The target is the ribonuclease VapC from Prosthecobacter.

Target sequence: MVLADTNVWVDFLKGKNSDQRLGQMLWAGEIVTHWIVIGELAVGGLANRGQFLSDLRELERVEAATERESLVLIENRKLYGRGIRWNDVQLLASCLIHHVPLWTHDRRLHDAAMELGCAWQG

Starting nanobody, numbered sequentially along the chain: QVQLVESGGGLVQAGGSLRLSCVVSGSTISGRLAGWYRQAPGKQRELVAAILMSAFTYYVDSVKGRFTISKDNAKKTVYLQMNSLKPEDTADYFCNLRFVKLPSDGVWGQGTQVTVSS

This is the structural model for those sequences.
Amino acid sequence: MVLADTNVWVDFLKGKNSDQRLGQMLWAGEIVTHWIVIGELAVGGLANRGQFLSDLRELERVEAATERESLVLIENRKLYGRGIRWNDVQLLASCLIHHVPLWTHDRRLHDAAMELGCAWQG
Amino acid sequence: QVQLVESGGGLVQAGGSLRLSCVVSGSTISGRLAGWYRQAPGKQRELVAAILMSAFTYYVDSVKGRFTISKDNAKKTVYLQMNSLKPEDTADYFCNLRFVKLPSDGVWGQGTQVTVSS
């Protein structure tokens, strides 16, 4: 089970031909979602918006980390001042707590996930 | 009681075309993953094409550029357009629907036979 970050979904929606991994993993039931990812996609320009958001909400979810857990992660792992967004921290915290690998196309977030031991390397 | 009925199979010469249809009753298809599998005698069933969410199609390498999957939500029908057919495409073709949340084995049709002669 892998949590796909918003930019993985965006690349999927743009129809990139060379990367079928998200599609194969969706067919196999290996992708989980997060309310942060759903929200970030929901504010974007989506084709077939209603059905796509409905499908996203049907995926298995990683339980979101609390505000406290996320703030503790920032302080303990010094995730401040590095260009990592608040939403990114919440994904990292949720993935760490629930032992779910994080898949992202953002280099900074991937490097942070690698440092924390929750990066999907696949 | 979701039921899938495939049609459009048959005998065709190599290089020819066929269009398979999968008519779904007892459910909508707009909230589902839809795919086509095939199984040749003595071989394992393989995923040939799938529609995943509203944004993505998957094709096994051996059919890329030749096969096109599509669906019509209003007609509750999933299609497989098969062009430039080869003898190695000879198989039983099965439609499969899955739930996004729990993509268990899902619901299967009975299949339609495609035979490609040289």

All structures and effects described here come from computation, not from experiment.

The binder carrying L52->W + R98->Y is predicted to underperform the parent sequence, meaning the best design so far, which for now is the starting one. In the parent, L52 in CDR2 rests against the target's G23 and W27, while R98 in CDR3 lies along W27 and hydrogen bonds to its backbone. The variant has no reliable modelled placement. Two bulky rings may crowd W27, but neither swap can be blamed individually.

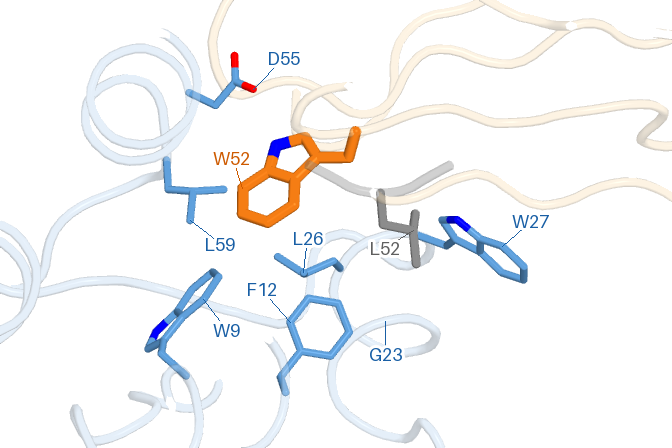
L52->W near the target's G23, L26 and W27, with the old side chain in gray, the new one in orange and target residues in blue. Throughout, dashed lines are the polar contacts of just the one model drawn; the text goes by what most predictions agree on, which may be fewer bonds.

Introducing G31->N into CDR1 increases the binder's predicted affinity. The glycine only grazes the target's Q51 and D55, and the asparagine only grazes Q51. An amide is a reasonable match for these polar neighbors, but no firm new contact explains the gain. N31 joins the parent sequence.

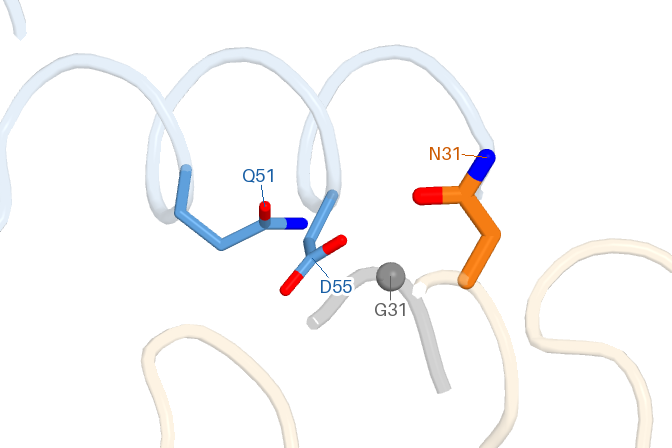
G31->N beside the target's Q51 and D55.

In the L33->P + A34->W + Y59->L variant, the modelled interaction is greatly weakened. The binder's L33 normally leans on the target's W27, whereas A34 and Y59 merely brush W27 and Q20, respectively. No dependable pose emerges for the variant. Proline removes a backbone hydrogen bond donor and could distort the end of CDR1, though the other swaps may contribute.

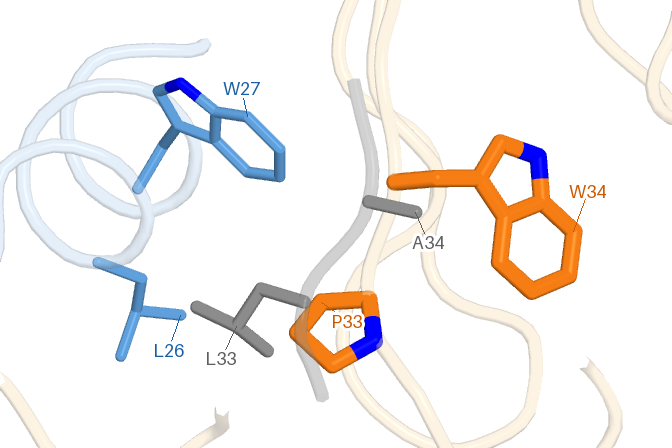
L33->P + A34->W with the target's L26 and W27.

Following K101->R, the target is expected to be bound about as well as by the parent sequence. Both side chains offer a positive charge from CDR3, and both make only glancing contact with the target's E58. The parent keeps its lysine.

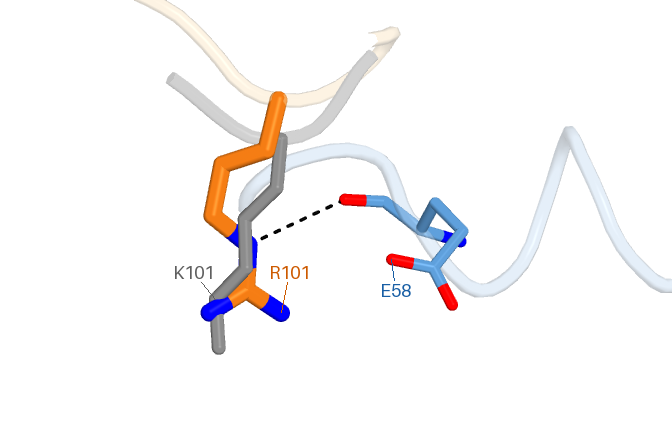
K101->R next to the target's E58.

Predicted affinity is maintained with S30->T + Y58->F. Binder position 30 stays at the fringe of the target's Q51, and N31 gains a hydrogen bond to that residue. In CDR2, F58 still lies against the target's Q24 but loses the tyrosine's hydrogen bond to it and the contact with Q20. The hydroxyl seems dispensable in this combination, and neither swap is kept.

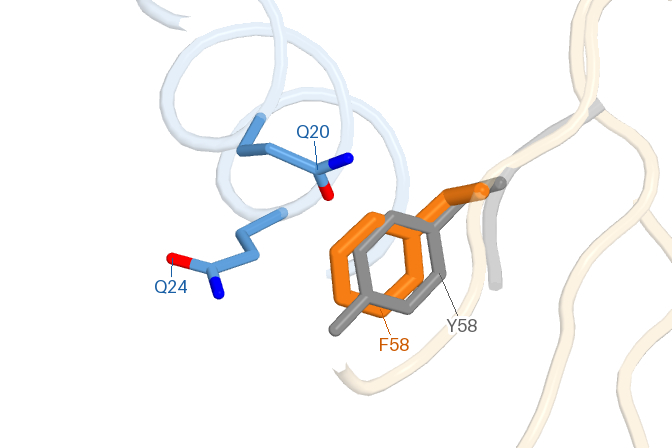
Y58->F with the target's Q20 and Q24.

The design with R98->K + V100->I + S104->A, all in CDR3, matches the parent sequence in predicted binding. K98 reproduces the arginine's contact with the target's W27, backbone hydrogen bond included. I100 adds the target's D55 to the E58 and L59 that valine already touches, and binder position 104 has no steady contact either way. These conservative swaps are tolerated but not adopted.

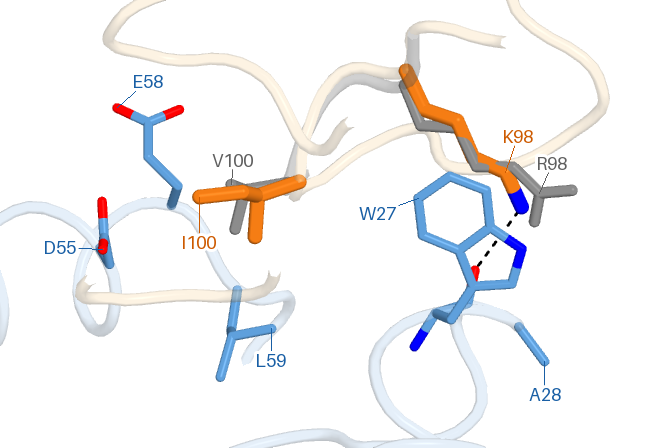
V100->I + R98->K with the target's W27, D55, E58 and L59.

Introducing A50->F into CDR2 lowers the computed affinity. The small alanine sits against the target's W27, and phenylalanine reaches G23 as well. That reach comes at a price: the binder's L52 loses G23 and W27, and its M53 loses W9. The ring probably pushes its neighbors out of place, so A50 stays.

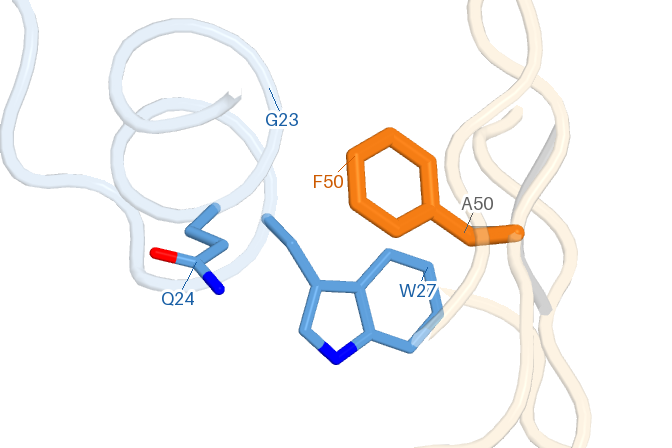
A50->F beside the target's G23, Q24 and W27.

In the L33->V + S54->L variant, the interaction is predicted to weaken. The parent sets L33 against the target's W27 and its own S54, in CDR2, against the target's F52. The variant cannot be placed with confidence, so any explanation is tentative. Valine may be too short for the first site, or leucine too large for the second.

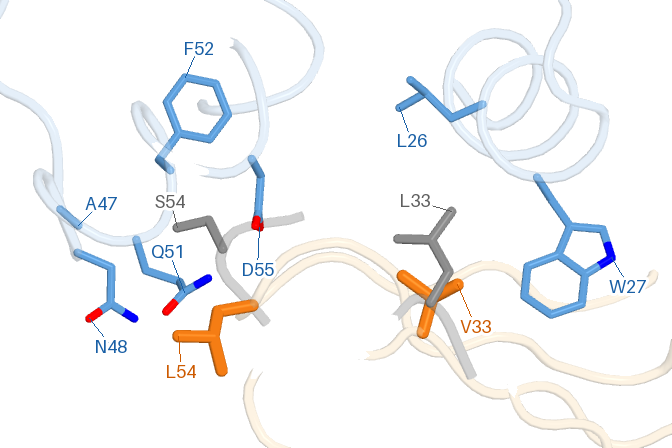
S54->L + L33->V with the target's L26, W27, N48 and F52.

Following I29->L + F56->V + K101->R, the target is expected to be bound better than by the parent sequence. Binder position 29 has no steady target contact, and R101 still only skims E58. In CDR2, V56 retains the phenylalanine's contact with the target's F12 but gives up L13. A smaller hydrophobic group may fit more comfortably there, although the contacts do not account for the gain. All three swaps are carried forward.

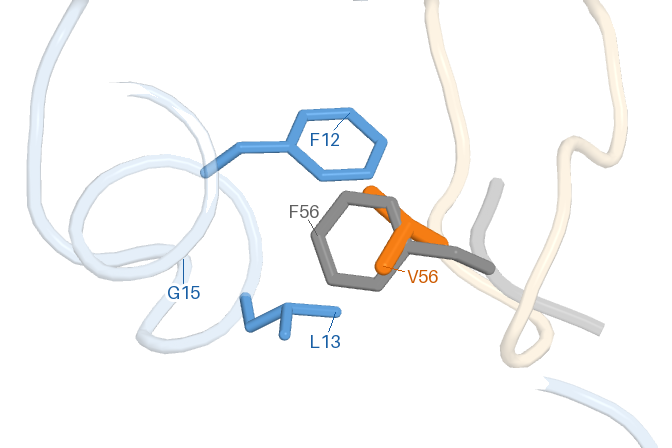
F56->V near the target's F12 and L13.

Predicted affinity holds steady with Y59->L alone. The binder's tyrosine hardly reaches the target's Q20, whereas the leucine variant makes a backbone hydrogen bond to it, and N31 gains a hydrogen bond to the target's Q51. Extra hydrogen bonds evidently need not improve a design. The parent retains Y59.

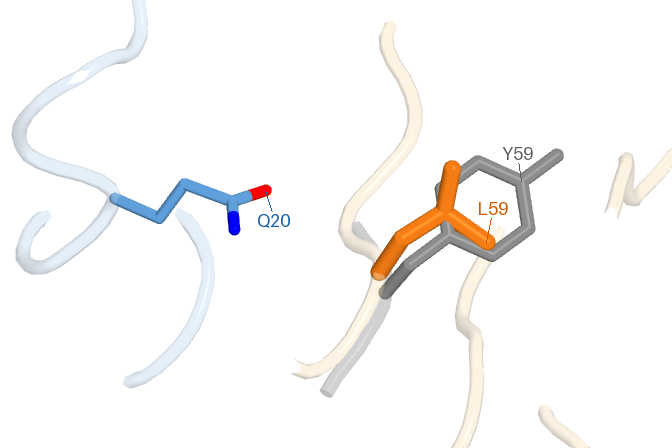
Y59->L next to the target's Q20.

The binder carrying L33->K is predicted to perform on a par with the parent sequence. Lysine preserves the contact with the target's W27, presumably through its long hydrocarbon stem, and adds hydrogen bonds to the backbone of L26 and W27. The pose shifts, however. Among other exchanges, the binder's L52 trades the target's F12 for L26, while M53 loses L26. Gains and losses appear to cancel, and the swap is dropped.

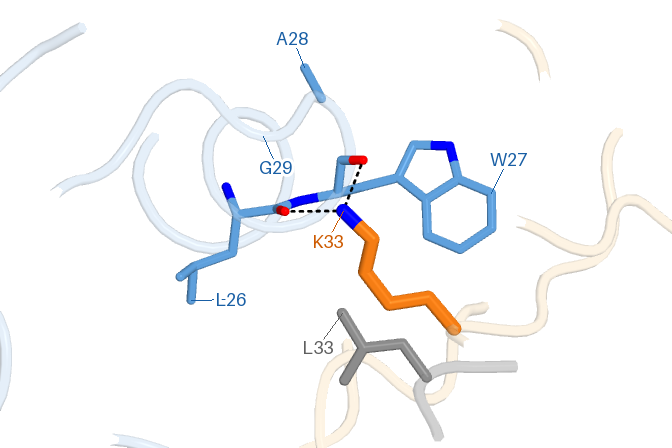
L33->K with the target's L26, W27, A28 and G29.

Introducing N31->G + Y59->F leaves the computed affinity essentially unchanged. Either residue at binder position 31 only brushes the target's Q51 and D55, and F59 loses the faint contact with Q20. Elsewhere, the binder's M53 picks up L56 and R101 picks up E58, while S30 loses a backbone hydrogen bond to Q51. The earlier advantage of asparagine may therefore depend on context. The parent stays as it is.

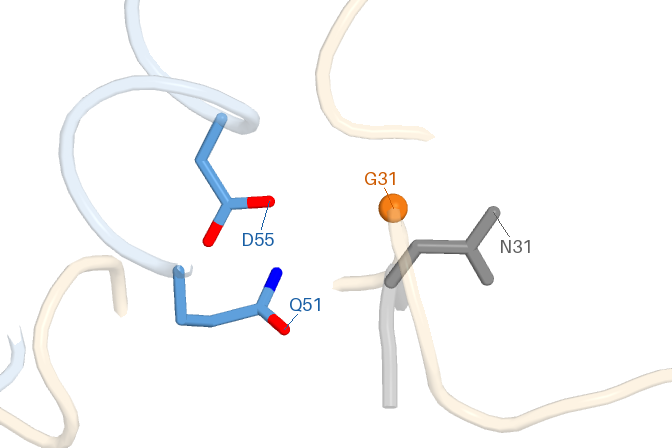
N31->G beside the target's Q51 and D55.

In the S54->D + V56->T + Y58->V variant, the modelled interaction is much weaker, with no trustworthy pose. In the parent, these CDR2 residues meet the target's F52, F12 and Q20/Q24, respectively. The swaps put a charge beside one aromatic ring and a hydroxyl beside another, and remove the tyrosine that hydrogen bonds to Q24. Any of these could be costly.

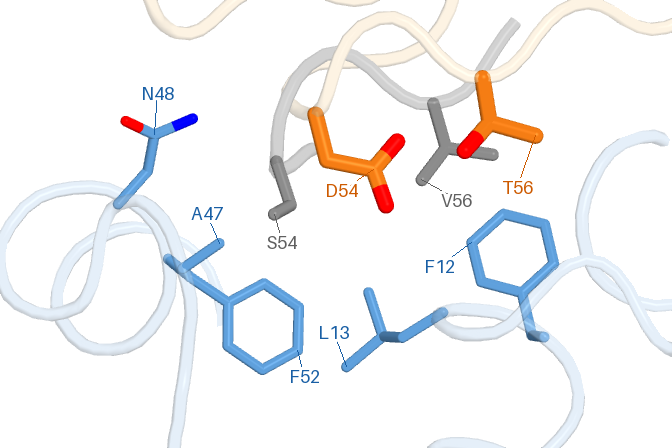
S54->D + V56->T with the target's F12, L13, N48 and F52.

Following S54->A + R98->K + V100->I, binding is expected to improve on the parent sequence. All three positions keep their target partners: F52 for A54, W27 for K98, and D55, E58 and L59 for I100. The binder's N31 now hydrogen bonds to the target's S54 and D55 and touches E58, while S30 lets go of Q51. The CDR3 pair appeared earlier in a neutral design, which hints that alanine suits F52, but the parent has changed since then. All three swaps are kept.

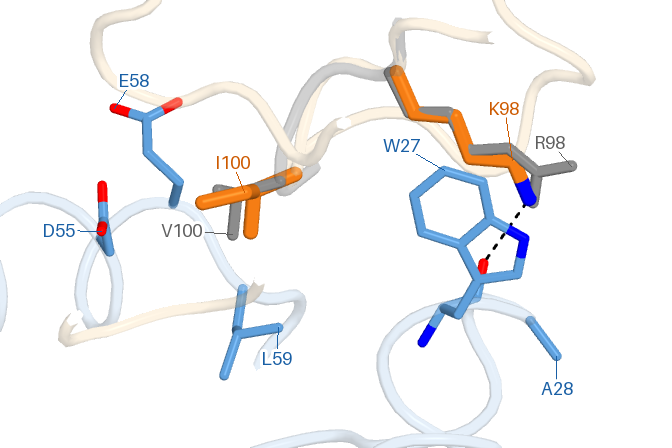
V100->I + R98->K against the target's W27, D55, E58 and L59.

Predicted affinity is maintained with A34->F. Despite its size, phenylalanine makes the same marginal contact with the target's W27 as alanine does. This CDR1 side chain probably points away from the interface, and the swap is not adopted.

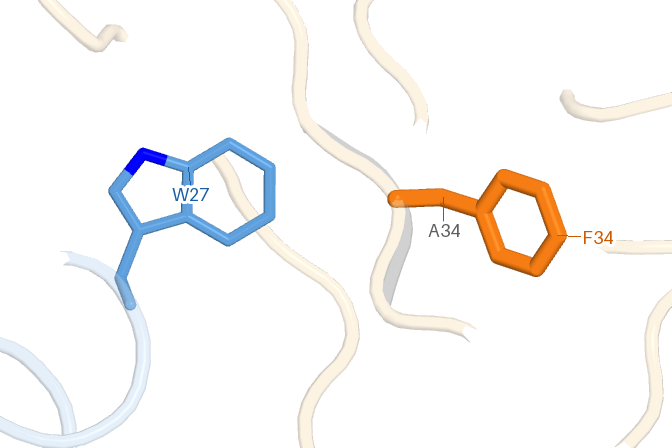
A34->F near the target's W27.

The design with A34->L + M53->L is predicted to outperform the parent sequence. Binder position 34 again hardly meets W27. In CDR2, L53 keeps the methionine's contacts with the target's W9, L26, D55 and L59 and exchanges F52 for L56, while neighboring A54 gains backbone hydrogen bonds to the target's N48 and D55. Branched leucine may seat the loop better in this largely hydrophobic patch, though a contribution from L34 cannot be excluded. Both swaps enter the parent.

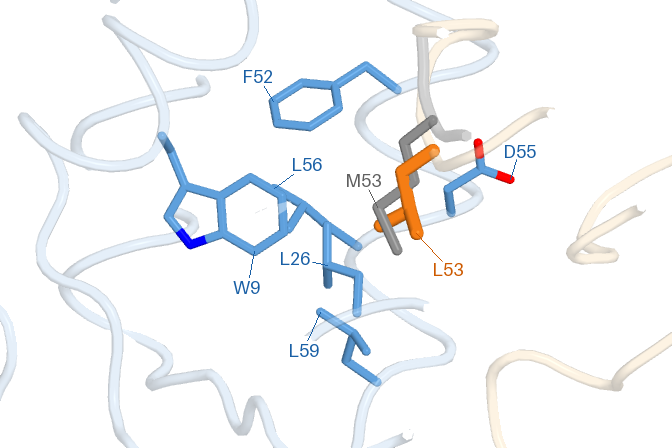
M53->L among the target's W9, L26, F52, D55, L56 and L59.

Introducing Y58->K + Y59->L sharply reduces the computed affinity. K58 touches the target's Q24 but not Q20, and binder position 59 loses the backbone hydrogen bond it makes to Q20 in this parent. Farther away, the binder's N96 loses W27 and R101 loses a salt bridge with E58. Since Y59->L was tolerated in an earlier parent, losing the ring at position 58 is the likelier cause.

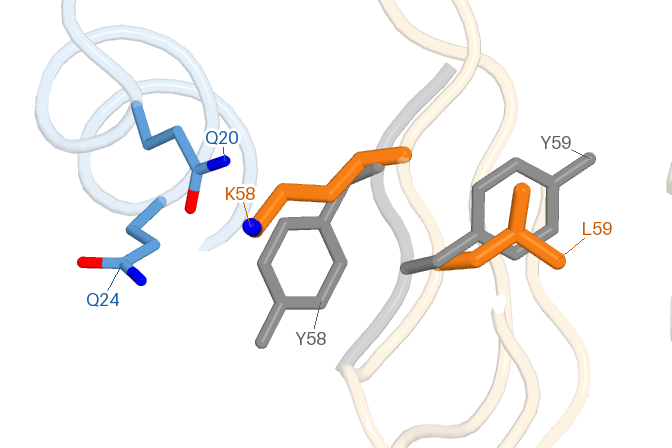
Y58->K + Y59->L with the target's Q20 and Q24.

In the L33->M + T57->P variant, the interaction is predicted to strengthen. Methionine keeps the leucine's contact with the target's W27 and extends to L26, as a long, flexible nonpolar chain is well suited to do. P57 gives up the threonine's slight contact with the target's Q20, so any benefit from it would be indirect, perhaps a stiffer CDR2. The two move forward together.

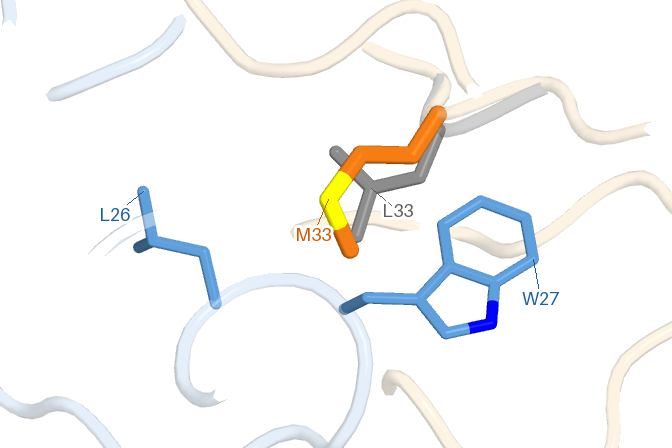
L33->M against the target's L26 and W27.

Following N31->H + L34->A + Y58->W, the target is expected to be bound less well than by the parent sequence. H31 still touches the target's E58 and hydrogen bonds to D55, but the asparagine's hydrogen bonds to the target's S54 give way to simple contact. Binder position 34 remains peripheral. W58 spreads over the target's Q20, G23 and Q24, moving its hydrogen bond from Q24 to Q20. The thinner polar network at position 31 may matter, but the swaps cannot be separated, and none is kept.

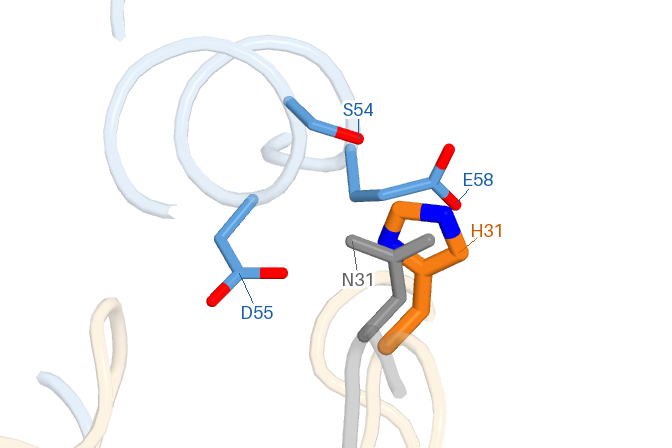
N31->H with the target's S54, D55 and E58.

The best design overall is the one that added L33->M + T57->P. It has a confidently modelled interface and is predicted to bind far better than the starting nanobody. Altogether it carries I29->L + G31->N + L33->M + A34->L + M53->L + S54->A + F56->V + T57->P + R98->K + V100->I + K101->R.

Final sequence: QVQLVESGGGLVQAGGSLRLSCVVSGSTLSNRMLGWYRQAPGKQRELVAAILLAAVPYYVDSVKGRFTISKDNAKKTVYLQMNSLKPEDTADYFCNLKFIRLPSDGVWGQGTQVTVSS

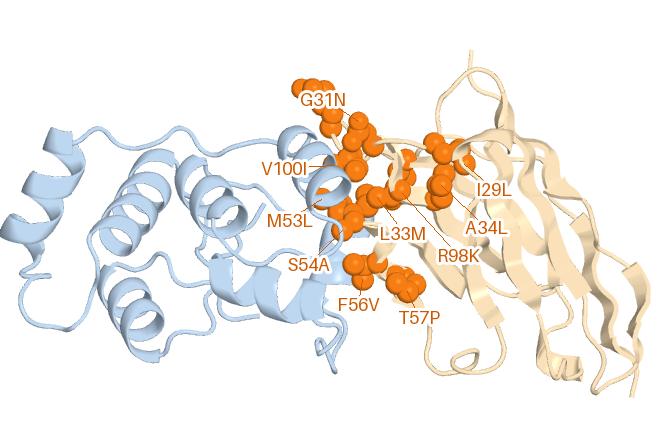
The final complex, with the target in pale blue, the binder in pale orange and the side chains that differ from the start as orange spheres.

The predictions favor a binder that closely surrounds the target's W27. The binder's M33, Y37, L47, A50, L52, N96 and K98 all contact it, with framework Y37 supplying a hydrogen bond and K98 bonding to its backbone. Position 33 does well with a long side chain, position 50 with a small one, and position 98 with lysine or arginine.

In CDR2, the favored side chains are nonpolar and modest in size: L53 against the target's W9, L26 and L59, A54 against F52, and V56 against F12. Binder position 58 is best left as tyrosine beside the target's Q24, with phenylalanine tolerated. Along the target's polar stretch, the best model uses N31 to hydrogen bond with S54 and D55, I100 to cover D55, E58 and L59, and R101 to pair with E58. Binder positions 34 and 59 seem more forgiving.

The clearest thing to avoid is a bulky ring at binder position 50. With less certainty, since these swaps came in groups, the predictions also disfavor large aromatics at 52 and 98, proline or valine at 33, leucine or aspartate at 54, threonine at 56, and removing the ring at 58.